Design review of a nanobody against a LuxR-type helix-turn-helix domain

A glutamate in a loop of the target was the site's most distinctive residue, an acidic side chain beside a largely nonpolar surface of leucines and alanines. The target was an HTH luxR-type domain-containing protein from unclassified Chloroflexota, possibly just one domain of it.

Target sequence: MGGVRGGATANGLFSAREAEIVELIALGFEDKQIAVHLGISRRTVRTHLERLFSDLEVHSRAAAVALWMTAGRP

Starting nanobody (VHH): QVQLVESGGGLVQAGGSLKVSCAASGRTSDFYLFAWFRQAPGKEREFVSGITRRGNKFYADSVKGRFTISRDNTKNTVSLQMDSLKPEDTAVYYCAAYQIYPDSNDPGYLSYYWGQGTQVTVSS

Both chains are numbered sequentially, without an antibody numbering scheme. Every structure and every effect on binding here was computed, and none was measured.

In the starting model, the binder's CDR2 gathered around that glutamate, Glu57, and CDR3 lay against the target helix carrying Ala66, Leu67 and Thr70. Framework aromatics reached both ends of the target chain. Each candidate was made from the baseline, the best design up to that point, and compared with it.

Candidate 1 carried T52P and P107F. Thr52 in CDR2 had packed against target Leu56 and Glu57 and hydrogen-bonded to the latter, while Pro107 in CDR3 grazed target Ser60, Ala62 and Ala63. The pair was predicted to underperform the baseline by a wide margin. No reliable binding arrangement emerged. Proline lacks threonine's hydroxyl and restricts the backbone, which may have disturbed the hold on Glu57, though the bulky phenylalanine could also have been responsible.

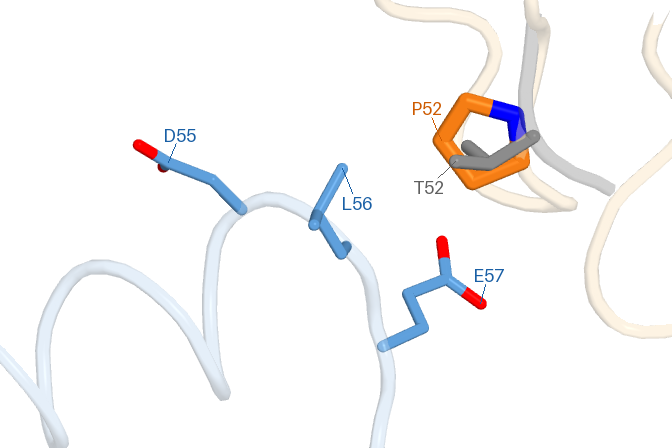
T52P beside target Asp55, Leu56 and Glu57, with the old side chain gray, the new one orange and target residues blue. Dashes in these pictures mark polar contacts in a single prediction; a bond that most other predictions lack is treated as absent in the text.

Candidate 2 carried P102D alone, at a CDR3 proline with no consistent target contact. There was reason to expect stronger binding, and it became the baseline. Asp102 hydrogen-bonded to target Ser60 and the backbone of His59, and packed against His59 and Ala63. A short carboxylate suits hydroxyl and backbone amide donors, so the gain probably came from putting an idle position to work.

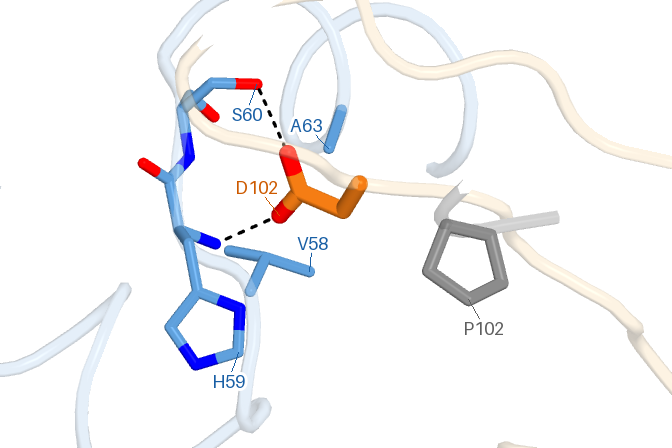
P102D near target Val58, His59, Ser60 and Ala63, with the old binder overlaid on the new pose.

Candidate 3 combined F58L, Y98R and I100V. Phe58 in CDR2 had rested on target Leu13, Asp55 and Leu56; in CDR3, Tyr98 lay on target Leu67 and Ile100 on Ala63. With these introduced, binding was predicted to weaken sharply. The complex could not be modelled with confidence. Two nonpolar side chains shrank and a charge arrived beside a leucine, any of which might have loosened the packing.

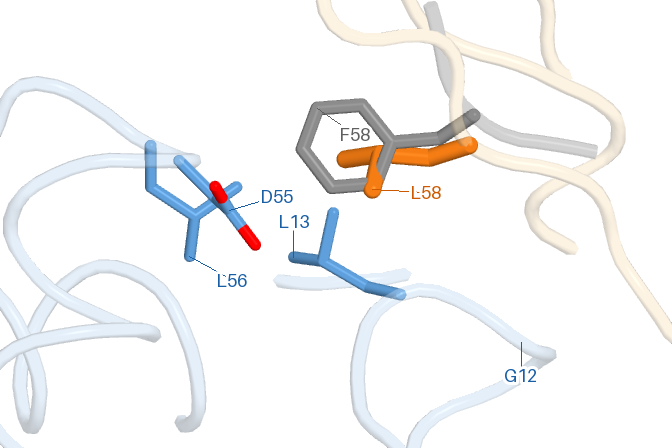
F58L with target Gly12, Leu13, Asp55 and Leu56.

Candidate 4 combined R53N, Y59Q and Y112D. In CDR2, Arg53 had only brushed target Glu57 and Tyr59 target Gly12, whereas Tyr112 in CDR3 packed on target Thr70. The substitutions were predicted to render the binder far less potent, and its placement became uncertain. Losing the Tyr112 ring, the only firm contact among them, was a plausible but unisolated cause.

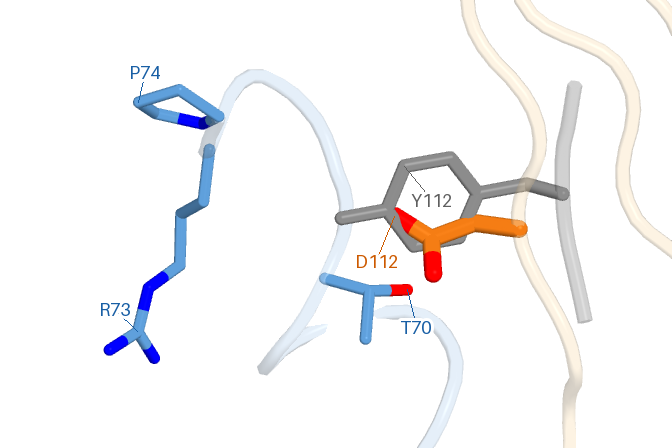
Y112D with target Thr70, Arg73 and Pro74.

Candidate 5 carried S104N and P107E in CDR3. Ser104 had no lasting contact, and Pro107 grazed target Ala62. The target was expected to find this an essentially unchanged partner, so the baseline stood. Asn104 just reached target His59, and Glu107 still only grazed Ala62. Both positions seemed peripheral enough to accept polar side chains.

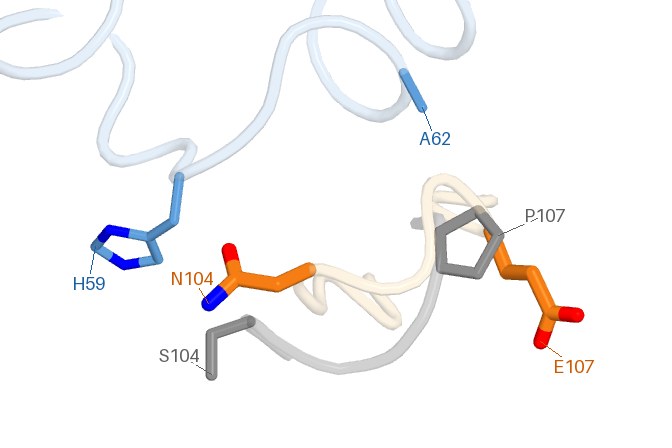
P107E and S104N near target His59 and Ala62.

Candidate 6 carried Y98F and Y112K, replacing the tyrosines on target Leu67 and Thr70, respectively. Judged against the baseline, the pair diminished predicted binding. Phe98 packed on target Leu67 and Ala71, and Lys112 hydrogen-bonded to the backbone of target Thr70 and Arg73. Bonds from a flexible lysine may have been poor compensation for a packed ring, although the missing hydroxyl at position 98 could also have mattered.

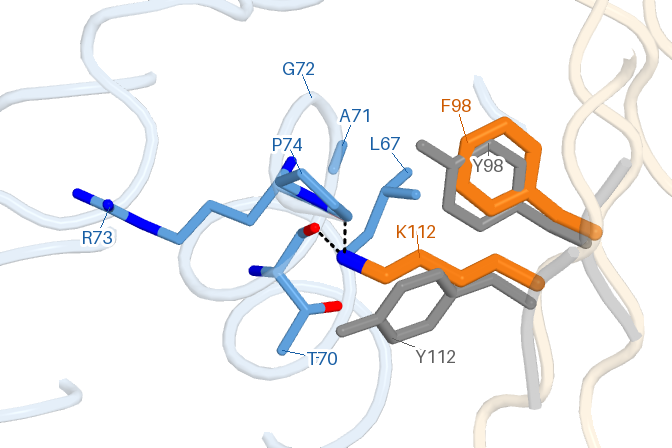
Y112K and Y98F with target Leu67, Thr70, Ala71, Gly72, Arg73 and Pro74.

Candidate 7 combined N56D, F58Q and L110Q. Asn56 in CDR2 had hydrogen-bonded to target Glu57 and the Asp55 backbone, Phe58 covered the patch around target Leu13, and Leu110 in CDR3 packed on target Ala66, Leu67 and Thr70. In the prediction, this binder fell far short of the baseline and found no dependable pose. Aspartate would bring negative charge to an acidic loop, and the glutamines would put polar groups on nonpolar surfaces, so all were suspect.

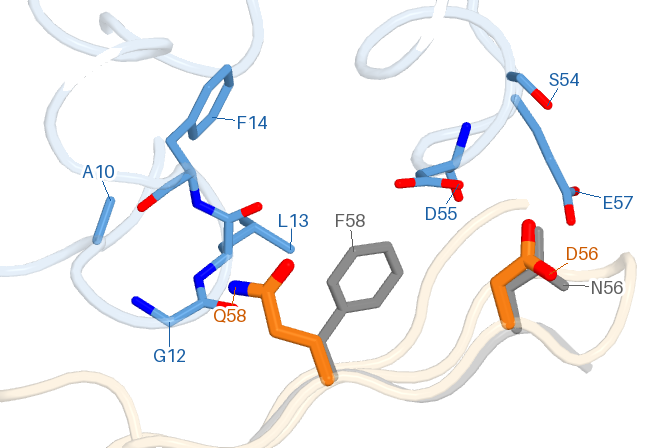
F58Q and N56D overlaid on the baseline pose, with target Ala10, Gly12, Leu13, Phe14, Ser54, Asp55 and Glu57.

Candidate 8 carried N56S and D102E. Asn56 had bonded to target Asp55 and Glu57, and Asp102 to target His59 and Ser60. The modelling gave reason to expect weaker binding. Glu102 kept those partners and added packing on target Val58, but Ser56 hardly reached Asp55 or Glu57. The shorter serine's lost hydrogen bonds were the likelier explanation, though neither substitution was tested alone.

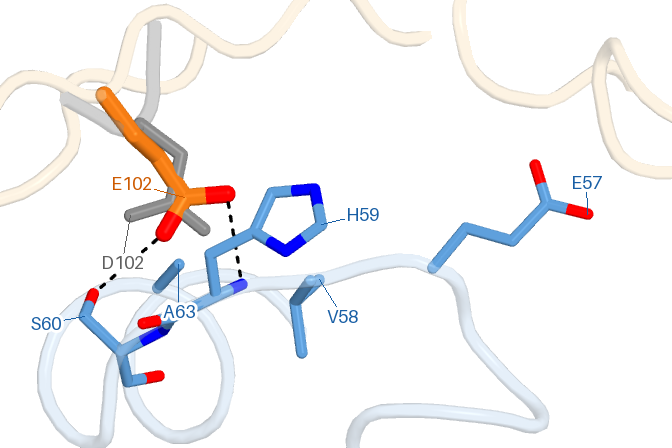
D102E with target Glu57, Val58, His59, Ser60 and Ala63.

Candidate 9 carried T52S and L110A. Thr52 had packed on and bonded to target Glu57, and Leu110 lay across target Ala66, Leu67 and Thr70. Once both were introduced, predicted binding weakened greatly, with no convincing pose. Serine retains a hydroxyl but lacks threonine's methyl group, and alanine keeps little of leucine's bulk, so lost packing at either site could have been the cause.

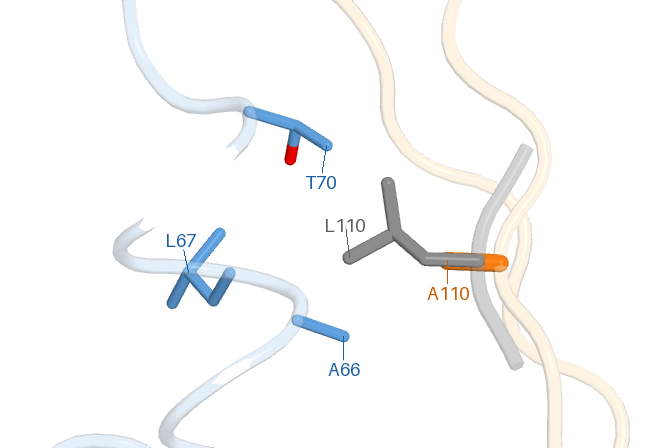
L110A overlaid on the baseline pose, with target Ala66, Leu67 and Thr70.

Candidate 10 combined F58H, D102P and Y112D. Phe58 had packed on target Leu13, Asp55 and Leu56, Asp102 bonded to target His59 and Ser60, and Tyr112 rested on target Thr70. The set was computed to leave the binder much less potent. His58 kept its neighbors and bonded to the Asp55 backbone, and Asp112 still touched Thr70, but Pro102 disengaged. Binder Asn56 also lost its bond to target Glu57, and binder Trp114 its packing on target Gly72. Undoing P102D probably explained part of the drop.

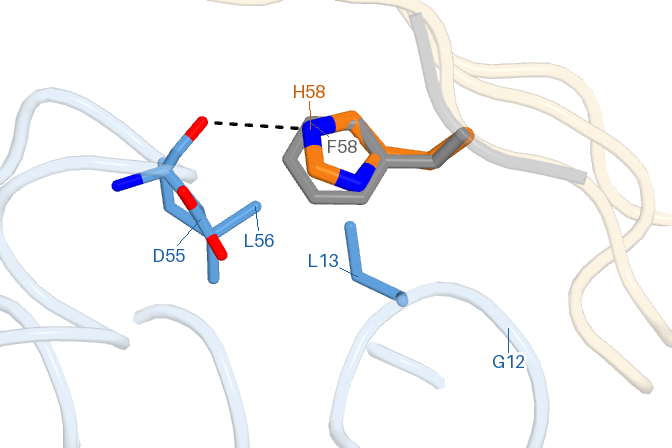
F58H with target Gly12, Leu13, Asp55 and Leu56.

Candidate 11 carried R53Q and R54Q in CDR2. Arg53 had skimmed target Glu57, while Arg54 packed against it and bonded to it through the backbone. The target was predicted to find this a looser partner. Both glutamines made backbone hydrogen bonds with Glu57, and Gln54 kept the packing, so the contacts did not explain the decline. Less positive charge near the acidic loop was one possibility.

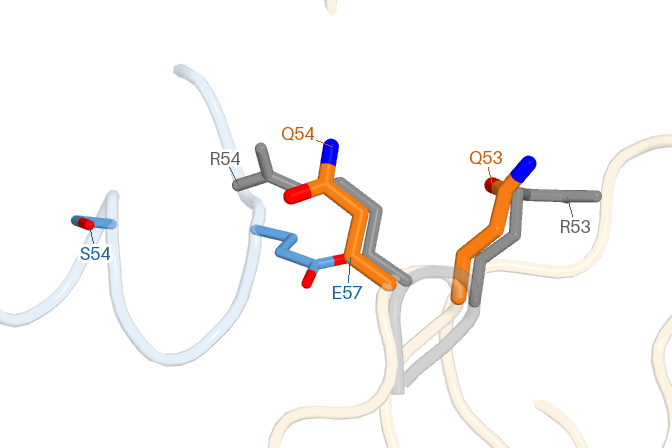
R54Q and R53Q with target Ser54 and Glu57.

Candidate 12 carried Y109T and L110V in CDR3. Tyr109 had no regular contact, and Leu110 packed on target Ala66, Leu67 and Thr70. Against the baseline, the pair conferred improved predicted binding and was carried forward. Thr109 stayed clear of the target and Val110 packed only on Ala66, but binder Tyr98 gained packing on target Ala71 and a hydrogen bond to the Gly72 backbone. Smaller side chains may have let the loop settle differently while keeping position 110 nonpolar.

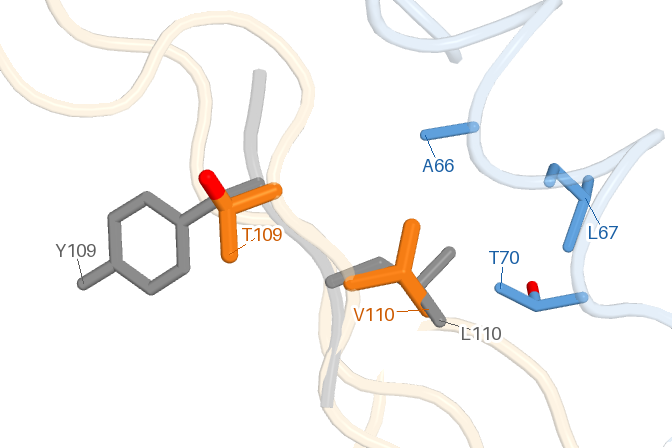
L110V and Y109T near target Ala66, Leu67 and Thr70.

Candidate 13 carried F58H and G108A. Phe58 had sat on target Leu13, Asp55 and Leu56, and Gly108 in CDR3 lightly touched target Ala62, Ala63 and Ala66. The assessment predicted that the binder would underperform the baseline. Ala108 packed on Ala62 and Ala63, and His58 again added a bond to the Asp55 backbone, while binder Tyr32 lost contact with target Val58. The more polar histidine may have suited the leucines less well than phenylalanine.

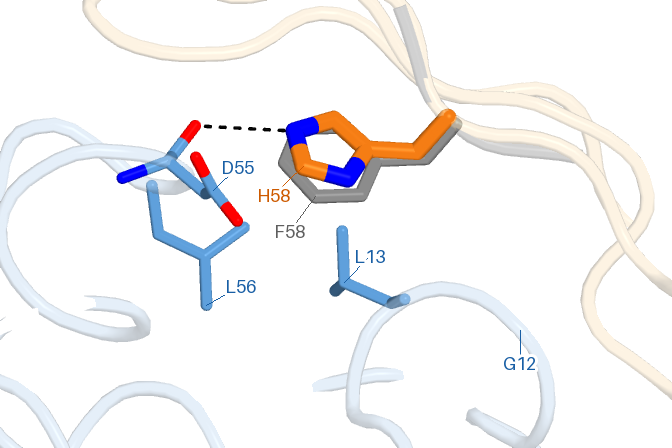
F58H among target Gly12, Leu13, Asp55 and Leu56.

Candidate 14 combined Y98R, G108D and Y112N. Tyr98 had engaged target Leu67, Ala71 and Gly72, Gly108 skimmed the helix alanines, and Tyr112 packed on target Thr70 and Arg73. Much weaker binding was to be expected, and no trustworthy complex was obtained. Removing both rings and placing charges against a nonpolar helix face probably disrupted this side of the interface.

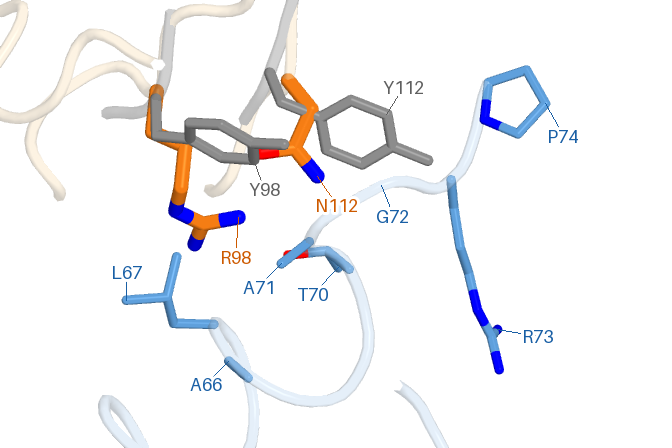
Y98R and Y112N overlaid on the baseline pose, with target Ala66, Leu67 and Thr70 through Pro74.

Candidate 15 combined Y32H, P107E and G108A. Tyr32 in CDR1 had bonded to the target Leu56 backbone and packed on Leu56, Glu57 and Val58; Pro107 and Gly108 grazed the helix alanines. With these introduced, binding was predicted to improve, and this became the baseline. His32 kept the backbone bond and the Glu57 packing, Glu107 remained marginal, and Ala108 packed on target Ala62 and Ala63. Binder Arg54 gained a salt bridge with Glu57, and Val110 reached target Thr70. The smaller ring and added methyl may both have helped, but neither was isolated. Ala108's presence here further implicated histidine in candidate 13.

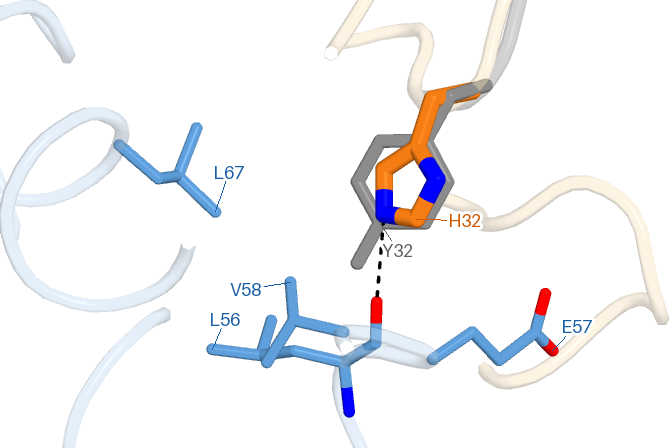
Y32H with target Leu56, Glu57, Val58 and Leu67.

Candidate 16 carried N105P and D106Y in CDR3. Both original residues had brushed target Ala62, and Asn105 also target Ser60. The pair left the binder about equally potent in the prediction and was not kept. The new side chains remained marginal. Binder Ile100 gained packing on target Leu67 and Asp102 regained contacts with target His59 and Ala63, perhaps offsetting the loss of the Arg54 salt bridge.

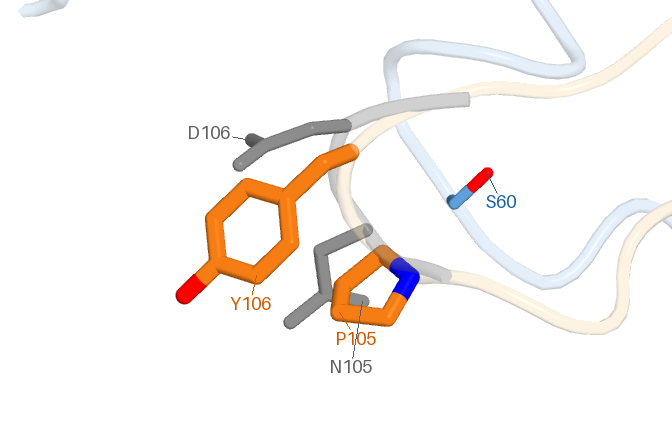
N105P and D106Y near target Ser60.

Candidate 17 carried R54Y and D106F. Arg54 had bonded to the target Ser54 backbone and held Glu57 through packing, a backbone hydrogen bond and the salt bridge; Asp106 grazed target Ala62. The target was expected to find this about as tight a partner as the baseline, which was retained. Tyr54 preserved the packing and backbone bond with Glu57, binder Arg53 gained a backbone bond to it, and Phe106 stayed peripheral. The salt bridge therefore appeared dispensable in this setting.

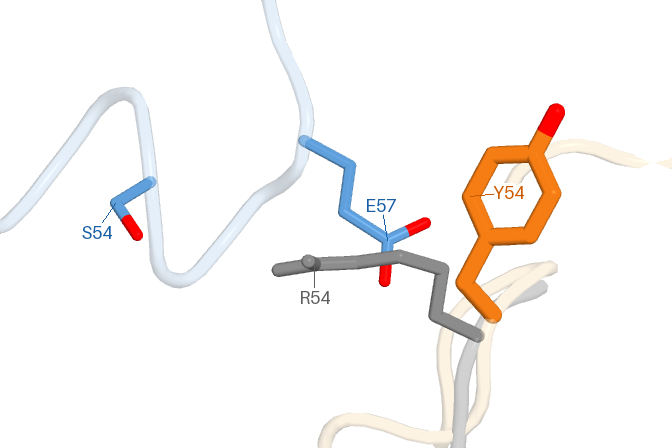
R54Y with target Ser54 and Glu57.

Candidate 18 carried F58W and Y59H. Phe58 had packed on target Leu13, Asp55 and Leu56, and Tyr59 brushed target Gly12. Relative to the baseline, predicted binding was greatly diminished. Trp58 bonded to the Gly12 backbone and kept both leucines but left Asp55, while His59 made no steady contact. Binder Phe47 lost its backbone bond to target Thr9 and its packing on Ala10, suggesting that the larger ring displaced the target's N-terminal segment.

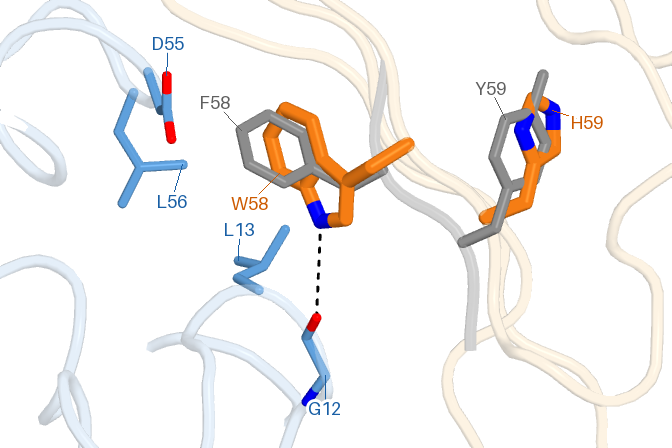
F58W and Y59H near target Gly12, Leu13, Asp55 and Leu56.

Candidate 19 combined L33G, T52W and F58P. Leu33 in CDR1 had packed on target Leu13 and Leu67, Thr52 engaged target Leu56 and Glu57, and Phe58 covered the adjacent leucine patch. The binder was predicted to perform far below the baseline and could not be placed reliably. Glycine and proline would strip away packing, while tryptophan could crowd Glu57; their effects could not be separated.

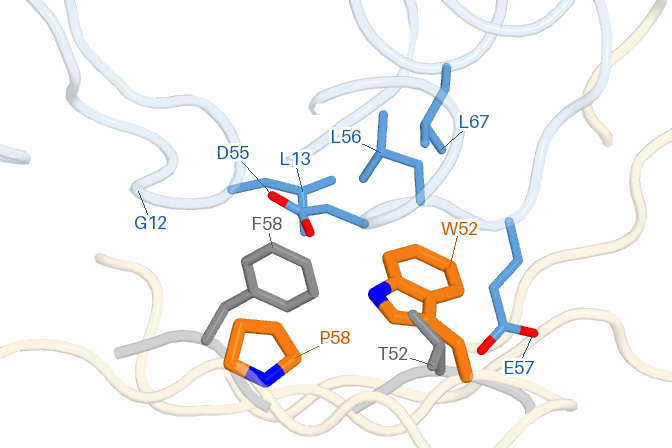
T52W and F58P with target Gly12, Leu13, Asp55, Leu56, Glu57 and Leu67.

The best design overall was candidate 15, which carried Y32H, P102D, P107E, G108A, Y109T and L110V. Its interface was modelled with confidence, and its predicted binding was far better than that of the start.

Final sequence: QVQLVESGGGLVQAGGSLKVSCAASGRTSDFHLFAWFRQAPGKEREFVSGITRRGNKFYADSVKGRFTISRDNTKNTVSLQMDSLKPEDTAVYYCAAYQIYDDSNDEATVSYYWGQGTQVTVSS

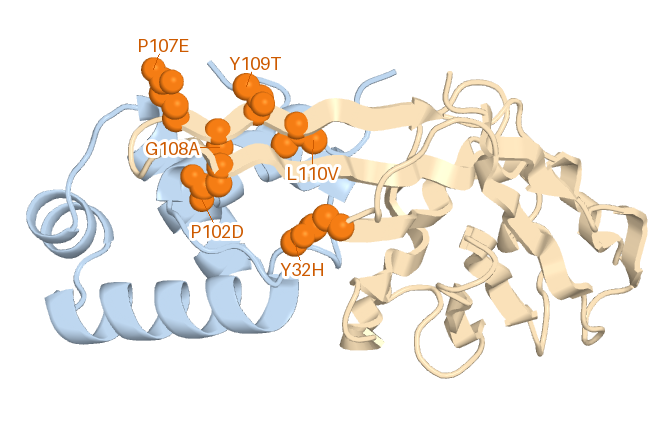
The final complex, with the target pale blue, the binder pale orange and side chains that differ from the start as orange spheres.

For this target, the predictions favored hydrogen-bonding partners around Glu57, supplied by binder Thr52, Asn56 and the backbone at position 54, with His32 bonding to the target Leu56 backbone. They favored aspartate at binder position 102 facing target Ser60, the only gain traced to a single substitution.

Elsewhere they favored well-fitted nonpolar packing. Binder Phe58 suited target Leu13 and Leu56, and every candidate that replaced it fared worse, though always alongside other changes. Along the target helix, the preferred combination was binder Tyr98 and Tyr112 with compact Ala108 and Val110. Binder Leu33 and framework Phe37, Phe47 and Trp114 completed the interface, but the framework residues were never varied. Positions 104 to 107 looked comparatively tolerant.

The predictions argued against replacing Thr52 or Asn56, removing both arginines at 53 and 54, or putting charged or strongly polar side chains at binder positions 58, 98, 110 and 112. These cautions all came from combined substitutions, and an added hydrogen bond often failed to rescue a candidate that had lost packing.